User: Which surface of the gliding motility lipoprotein GldH does this nanobody cover?

Target: MHDEPWPIPCFFYLDPYLCKKFRLKKGILNYISFFVLLTSYLVLPSCGTVDVFEKNATIPKQVWKSSFKPEITFTIAPNDTARYNIFIVIRHTDAYRYKNIWLNVQTESPGGVVNNQPLNLQLATDNKGWLGSGMDDIFEHRILITNPHDPQRLSPGVYRFKLENIMREDPLKHVMNVGIRLEKAP

Starting nanobody: QVQLVESGGGLVQAGGSLRLSCAASESFLSGTNNGWFRQAPGPEREFVATIERSDGDPYYRNSVKGRFTISRDNAKNTVYLQMNNMKPEDTAVYYCAAFRDTPSPIFLSQFYWGQGTQVTVSS

Predicted complex (target, then binder):
Amino acid sequence: MHDEPWPIPCFFYLDPYLCKKFRLKKGILNYISFFVLLTSYLVLPSCGTVDVFEKNATIPKQVWKSSFKPEITFTIAPNDTARYNIFIVIRHTDAYRYKNIWLNVQTESPGGVVNNQPLNLQLATDNKGWLGSGMDDIFEHRILITNPHDPQRLSPGVYRFKLENIMREDPLKHVMNVGIRLEKAP
Amino acid sequence: QVQLVESGGGLVQAGGSLRLSCAASESFLSGTNNGWFRQAPGPEREFVATIERSDGDPYYRNSVKGRFTISRDNAKNTVYLQMNNMKPEDTAVYYCAAFRDTPSPIFLSQFYWGQGTQVTVSS
């Protein structure tokens, strides 16, 4: 669906600058209709071709105790043949005191296999500051934790992600939300 | 090729202590994050402790905080896991690992692993 080219009227005939010029002389109503159609077309591609599933947990009072291990569950449908990219989502205030965050991600797969993986997630650099998207004093990071060149097919069933803060500061201040985001790979 | 070799495993009584060592064939350990993982009978491979490549800052699974200490001796190219006040649930094969910073594959495919050393805690 994404990237489906719309045949721009400027090509149908022959003259890439033609159609807009003489339509403009005809009146503002035609221009408004063309603009509305164009904006509607742009909105359609904004949906993209990738199914996205994101779930976030709120950290109470923005103080993340290491004993608080939010669990995030996704269900993969029996007929789902897609491969997935998996992201950790972190939202924090600008008062967060570290350039990174260490988490243990426990993943329980259908069939009962449990993996634990410590991750060192970079949130800032000295020369760029916060690496995520920010508004006011809130920053969000969507950090890919799977190999983008080898996205994984997920077996049907329930996946449970348990997120454990393993930073030395306990409780860890200024973290608002933590989550898991699944995107179907193209 | 870099090899990681664990030693120091064995049998210990509950409440006892044991020190694991992980030696590398090269100075590889100082350039990577280093860690200890364990696998008991069953499906879970469990993160235990990691030490950060740059500062040597340690990070622990909550169930072992205050009991276990990871350390690194760069001159000996060796990582240690001091395990105190051991419990029967600490019984597992312990693996040394070396890994780079994120992003990394979630399923452990880009870790360098040792062969493992058995630790058994008797009640």

Advisor: It covers a face of strands and adjoining loops, including the target's Trp102, Asn116 to Pro118, and Glu164 to Arg168, using framework residues as well as its CDR loops. Numbering runs sequentially along each chain, without an antibody scheme. All structures and binding effects here are computed, not measured, and may be mistaken.

User: In the first trial, is D57Y predicted to outperform the starting design?

Advisor: Yes, it comes out ahead. In the binder's CDR2, Asp57 packs against the target's Arg168 and forms a salt bridge with it. Tyr57 keeps only the packing, while the binder's Tyr59 gains a hydrogen bond to that arginine. An aromatic ring can lie along arginine's flat charged group, which may make up for the lost charge pair. This variant becomes the parent sequence, the best design so far.

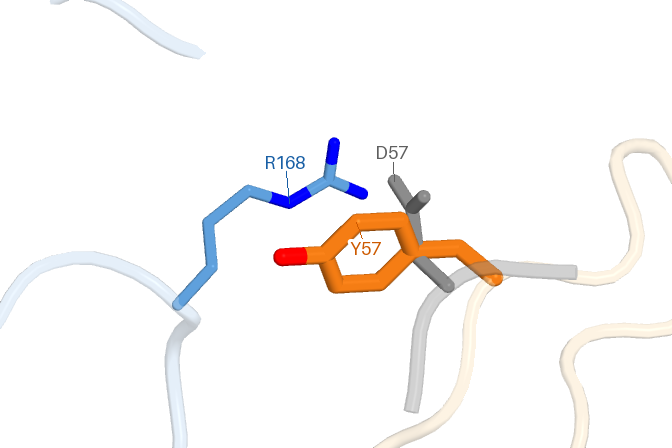
D57Y beside the target's Arg168, with the old side chain gray, the new one orange and target residues blue. Dashes in these pictures mark polar contacts in a single prediction; the discussion ignores those that don't recur across predictions.

User: Evaluate I106G: is the predicted binding better, worse or equivalent?

Advisor: Worse. Ile106, in CDR3, rests against the target's Ile86, Thr107, Tyr159 and Phe161, and the glycine variant has no reliable pose. Removing the side chain probably empties a largely hydrophobic contact that this arrangement of the loop depends on.

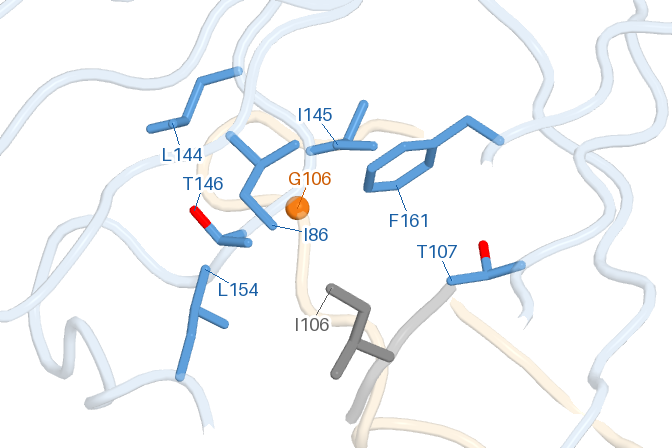
I106G laid onto the earlier pose, near the target's Ile86, Thr107 and Phe161.

User: How does T102L affect predicted recognition of the target?

Advisor: Recognition looks essentially the same. The binder's Thr102 only grazes the target, whereas leucine packs against its Leu119 and Ile145. But the pose shifts, and the binder's Pro103 and Pro105 lose contacts, perhaps cancelling the gain. The parent sequence stays.

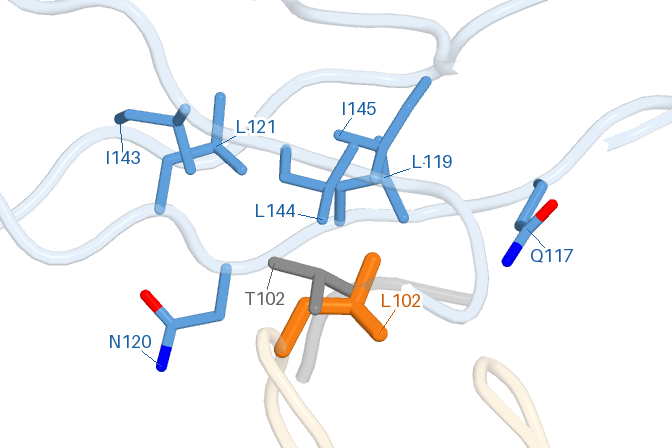
T102L with target residues including Leu119 and Ile145.

User: What happens to predicted affinity with D101F?

Advisor: It falls sharply. Asp101 in CDR3 lies against the target's Asn120, and their backbones share a hydrogen bond. With phenylalanine, no dependable pose emerges. The ring may be too bulky for a place where the chains run so close.

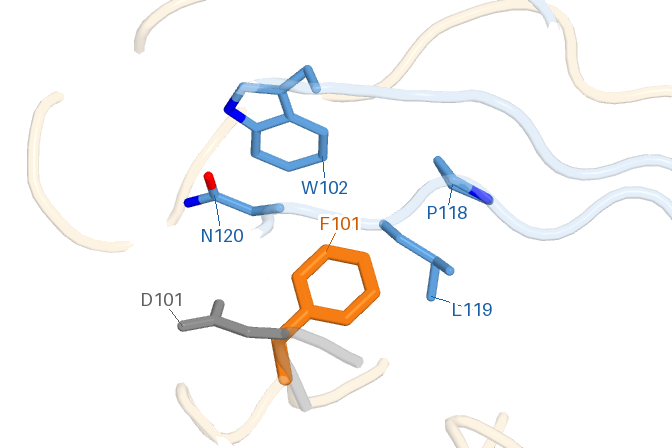
D101F near the target's Trp102 and Asn120.

User: Is T50Y expected to help or hurt?

Advisor: It hurts badly in the prediction. Thr50 in CDR2 sits against the target's Trp102, and the tyrosine variant cannot be placed with confidence. A small side chain probably leaves room for the tryptophan that a second ring would take away.

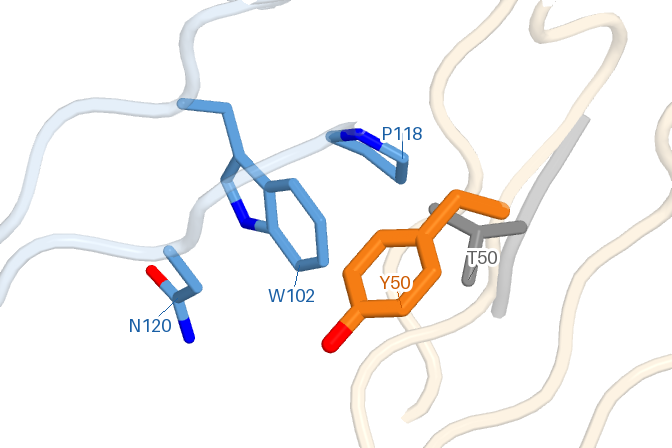
T50Y laid onto the earlier pose, beside the target's Trp102, Pro118 and Asn120.

User: Does E52D retain less predicted affinity than the parent sequence?

Advisor: No, it holds more. Glu52 in CDR2 packs against the target's Trp102 and hydrogen-bonds to it. Aspartate does both and adds a hydrogen bond to the target's Asn100, so the shorter side chain seems to place the same charge more usefully. The binder's Phe107 also picks up the target's Thr146. E52D is carried forward.

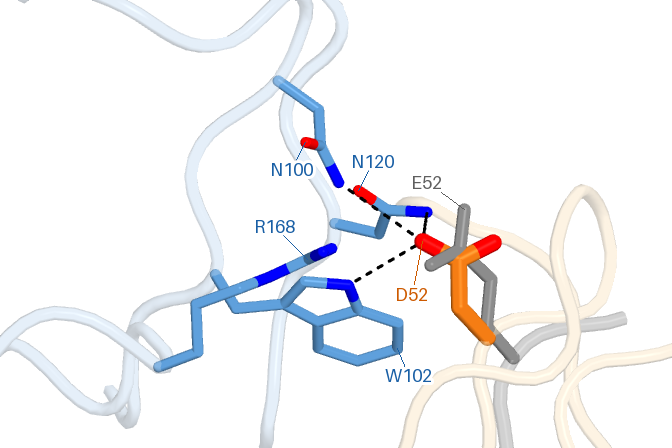
E52D with the target's Asn100 and Trp102.

User: Would L108F be predicted to outperform the parent sequence?

Advisor: No, they are on par. Leu108 in CDR3 just brushes the target's Asn147, while phenylalanine settles against its Asn115 and Gln117. The binder's Phe47 and Phe107 lose contacts elsewhere, which may offset this. The change is not kept.

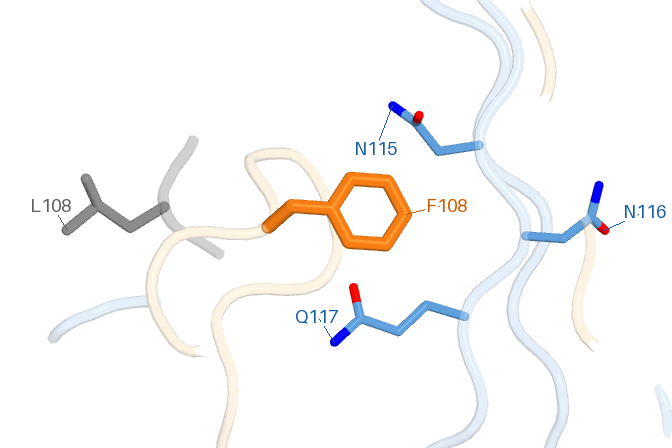
L108F near the target's Asn115 and Gln117, with the old binder laid onto the new pose.

User: How does N33V+Y57K+Y59R+L108M rate as a predicted binder?

Advisor: Far worse, with no trustworthy pose. In the parent sequence, the binder's Asn33 and Tyr59 touch the target's Trp102, both tyrosines meet its Arg168, and Leu108 makes little contact. Swapping those rings for positive charges beside an arginine could cause repulsion, but no single change can be blamed.

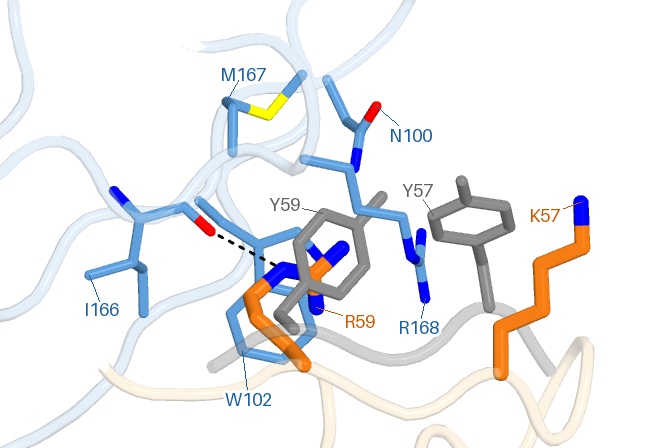
Y57K and Y59R near the target's Trp102, Met167 and Arg168.

User: Could you explain the effect of D101T on modelled recognition?

Advisor: Recognition improves. The binder's Asp101 now packs against and hydrogen-bonds to the target's Asn120. Threonine pairs with that residue backbone to backbone and packs against the target's Trp102, Pro118 and Leu119. Compact and partly nonpolar, it plausibly fits where phenylalanine does not. The pose shifts, adding framework contacts with the target's Gln106, Val114 and Asn116, while the binder's Asp52 loses its hydrogen bond to Trp102 and its Asp55 loses a salt bridge to Arg168. D101T joins the parent sequence.

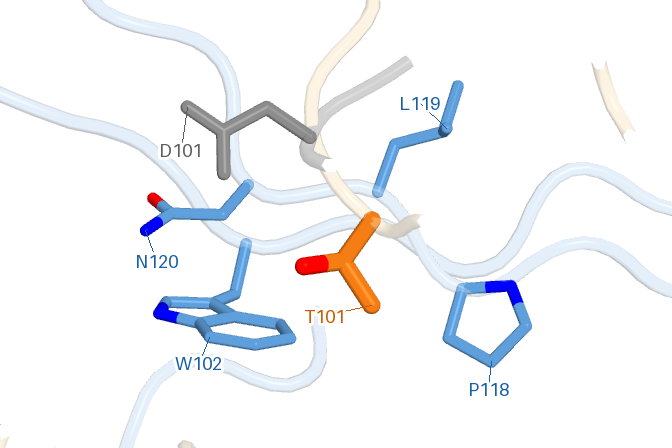
D101T with the target's Trp102, Pro118, Leu119 and Asn120.

User: What does introducing F107L do to expected affinity?

Advisor: Expected affinity drops steeply. Phe107 in CDR3 packs against the target's Thr146 and makes a backbone hydrogen bond with its Asn147. Leucine holds no lasting contact, and the binder's Thr101 loses its backbone bond to the target's Asn120. In this version of the loop, the ring may steady its neighbours. The parent sequence stands.

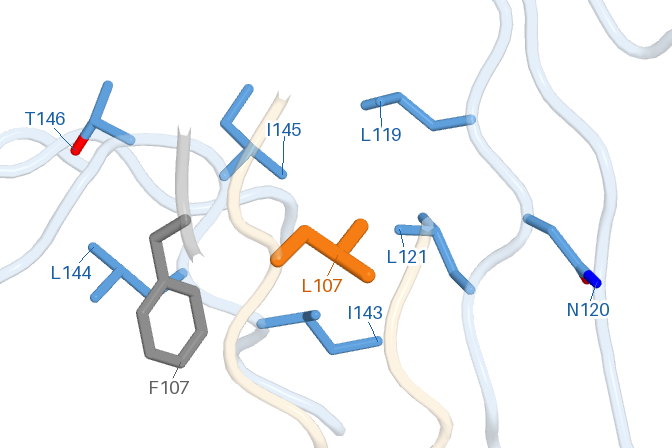
F107L near the target's Ile145 and Thr146.

User: On the current parent sequence, does I106G help or hurt the prediction?

Advisor: It helps, and is kept. Unlike in the earlier trial, the binder's Ile106 now has no stable contact to lose. Glycine only skims the target's Asn147, Pro148 and His149, so the contacts hardly explain the gain. Extra backbone freedom may help the loop settle.

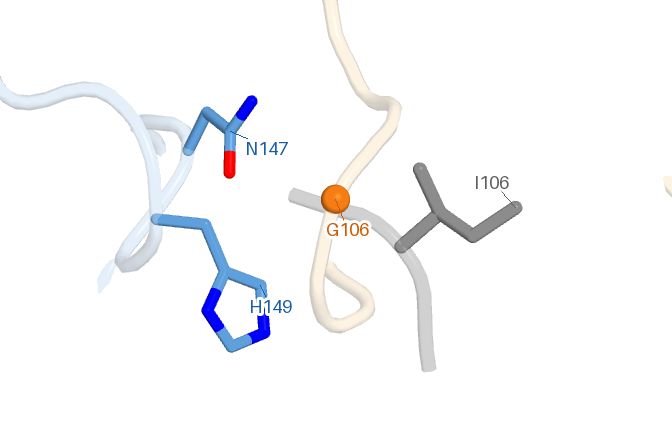
I106G near the target's Asn147 and His149.

User: Is T102L+G106S+L108F+F111S predicted to retain less affinity than the parent sequence?

Advisor: Yes, much less. Within CDR3, Leu102 gains packing against the target's Leu119 and Ile145, and Phe108 against its Thr107, Gln152 and Leu154, while Ser106 stays marginal. Replacing Phe111 with serine gives up packing against the target's Gln117. The pose also moves, and the binder's Glu44 trades its contacts with the target's Gln106, Val114 and Asn116 for a salt bridge to Lys162. These losses may outweigh the gains, though the changes cannot be separated.

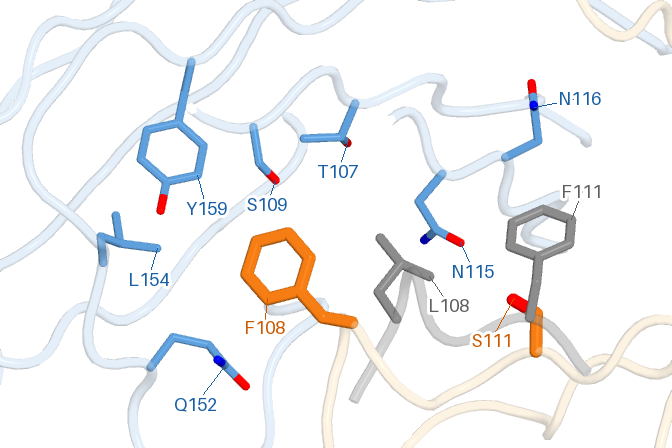
L108F and F111S near the target's Thr107, Asn116 and Gln152, with the old binder laid onto the new pose.

User: Does L108F alone now outperform the parent sequence in modelled binding?

Advisor: No, it is level again. The binder's Leu108 has no consistent contact, and phenylalanine merely grazes the target's Gln117, apparently too little to matter. Leucine stays.

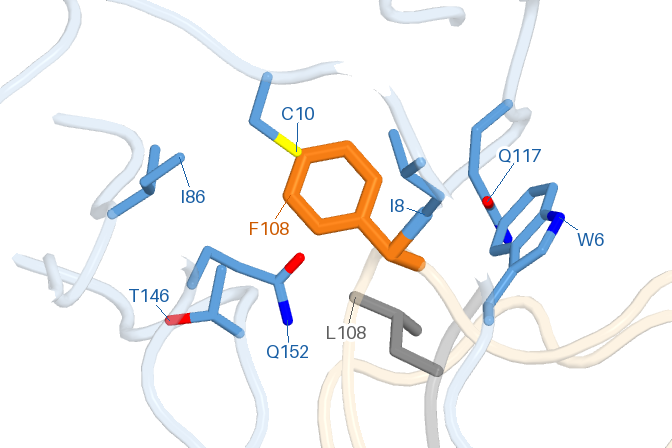
L108F near the target's Gln117 and Gln152, with the old binder laid onto the new pose.

User: Evaluate N34M+P103S+F107L+L108F: better, worse or equivalent in predicted binding?

Advisor: Better, and all four changes carry forward. Position 34 in CDR1 has no steady target contact either way. Ser103 loosens the packing that Pro103 makes with the target's Leu121 and Ile145. The binder's Phe107 has by now lost its hold, but Leu107 nestles against the target's Ile86, Val105, Gln117 and Ile145, with a backbone hydrogen bond to Ile145. The binder's Phe108 meets the target's Thr107 and Gln152, and its Pro105 gains a backbone bond to Asn147.

F107L alone scores far worse on an earlier parent sequence, so perhaps Gly106 and the loss of a rigid proline let leucine reach this hydrophobic patch. No one change can take the credit.

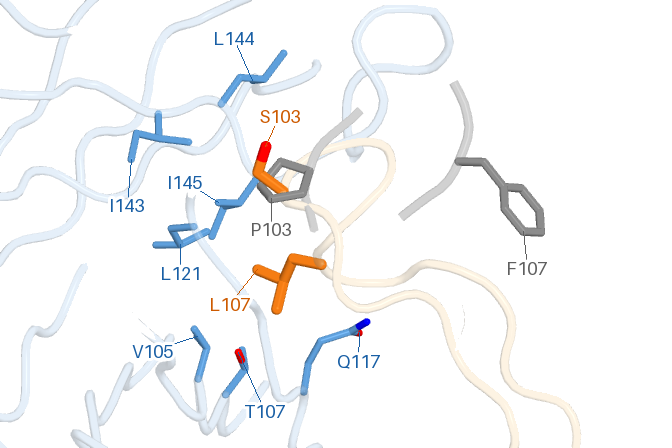
F107L and P103S near the target's Val105, Gln117, Leu121 and Ile145, with the old binder laid onto the new pose.

User: How is P105Y predicted to affect recognition?

Advisor: It is essentially unaltered. The binder's Pro105 packs against the target's Asn147 and shares a backbone hydrogen bond with it. Tyrosine keeps the packing without the bond, while the binder's Leu107 gains contact with the target's Thr146. The exchange seems even, so proline stays.

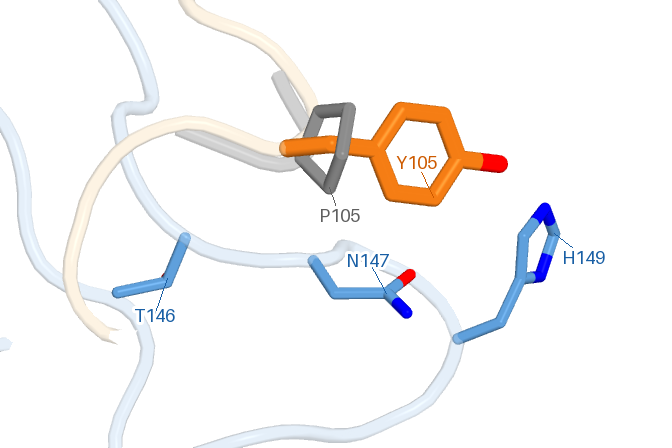
P105Y with the target's Thr146, Asn147 and His149.

User: Which design is best overall, and what does this target want from a binder?

Advisor: The best carries N34M+E52D+D57Y+D101T+P103S+I106G+F107L+L108F. It is predicted to bind far better than the start, and its interface is modelled with confidence.

Final nanobody: QVQLVESGGGLVQAGGSLRLSCAASESFLSGTNMGWFRQAPGPEREFVATIDRSDGYPYYRNSVKGRFTISRDNAKNTVYLQMNNMKPEDTAVYYCAAFRTTSSPGLFSQFYWGQGTQVTVSS

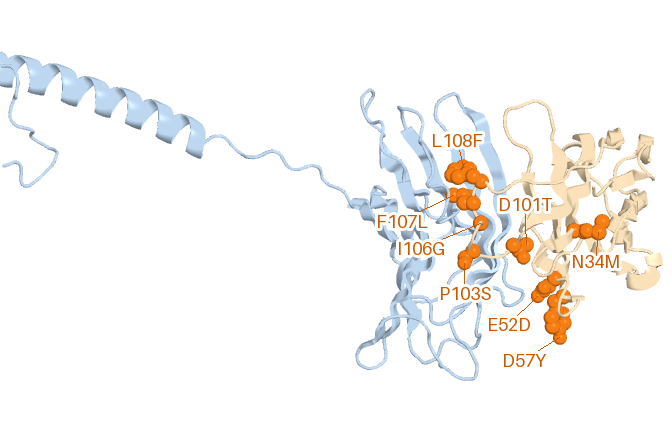
The final complex, with the target pale blue, the binder pale orange and side chains that differ from the start as orange spheres.

The predictions favor surrounding the target's Trp102 with compact residues at binder positions 50, 52 and 101, together with Tyr59, and setting Tyr57 against the target's Arg168. In CDR3 they favor backbone hydrogen bonds to the target's Gln117, Asn120, Ile145 and Asn147, and a hydrophobic side chain on the patch around its Ile86. In the final loop that is Leu107, beside a flexible Gly106 and supported by Phe108 and Phe111.

The framework contributes too, though no trial changes it. The binder's Phe37 and Phe47 cover the target's Pro118, Glu44 and Arg45 hydrogen-bond to its Asn116, and Arg61 and Lys65 pair with its Glu164 and Asp170.

The predictions argue against large rings at binder positions 50 and 101 and, less certainly, positive charges at 57 and 59. Extra bulk alone at 102, 105 or 108 brings no predicted gain. Changes at 106 and 107 need judging within the whole loop, since the same substitution fares differently as its surroundings change.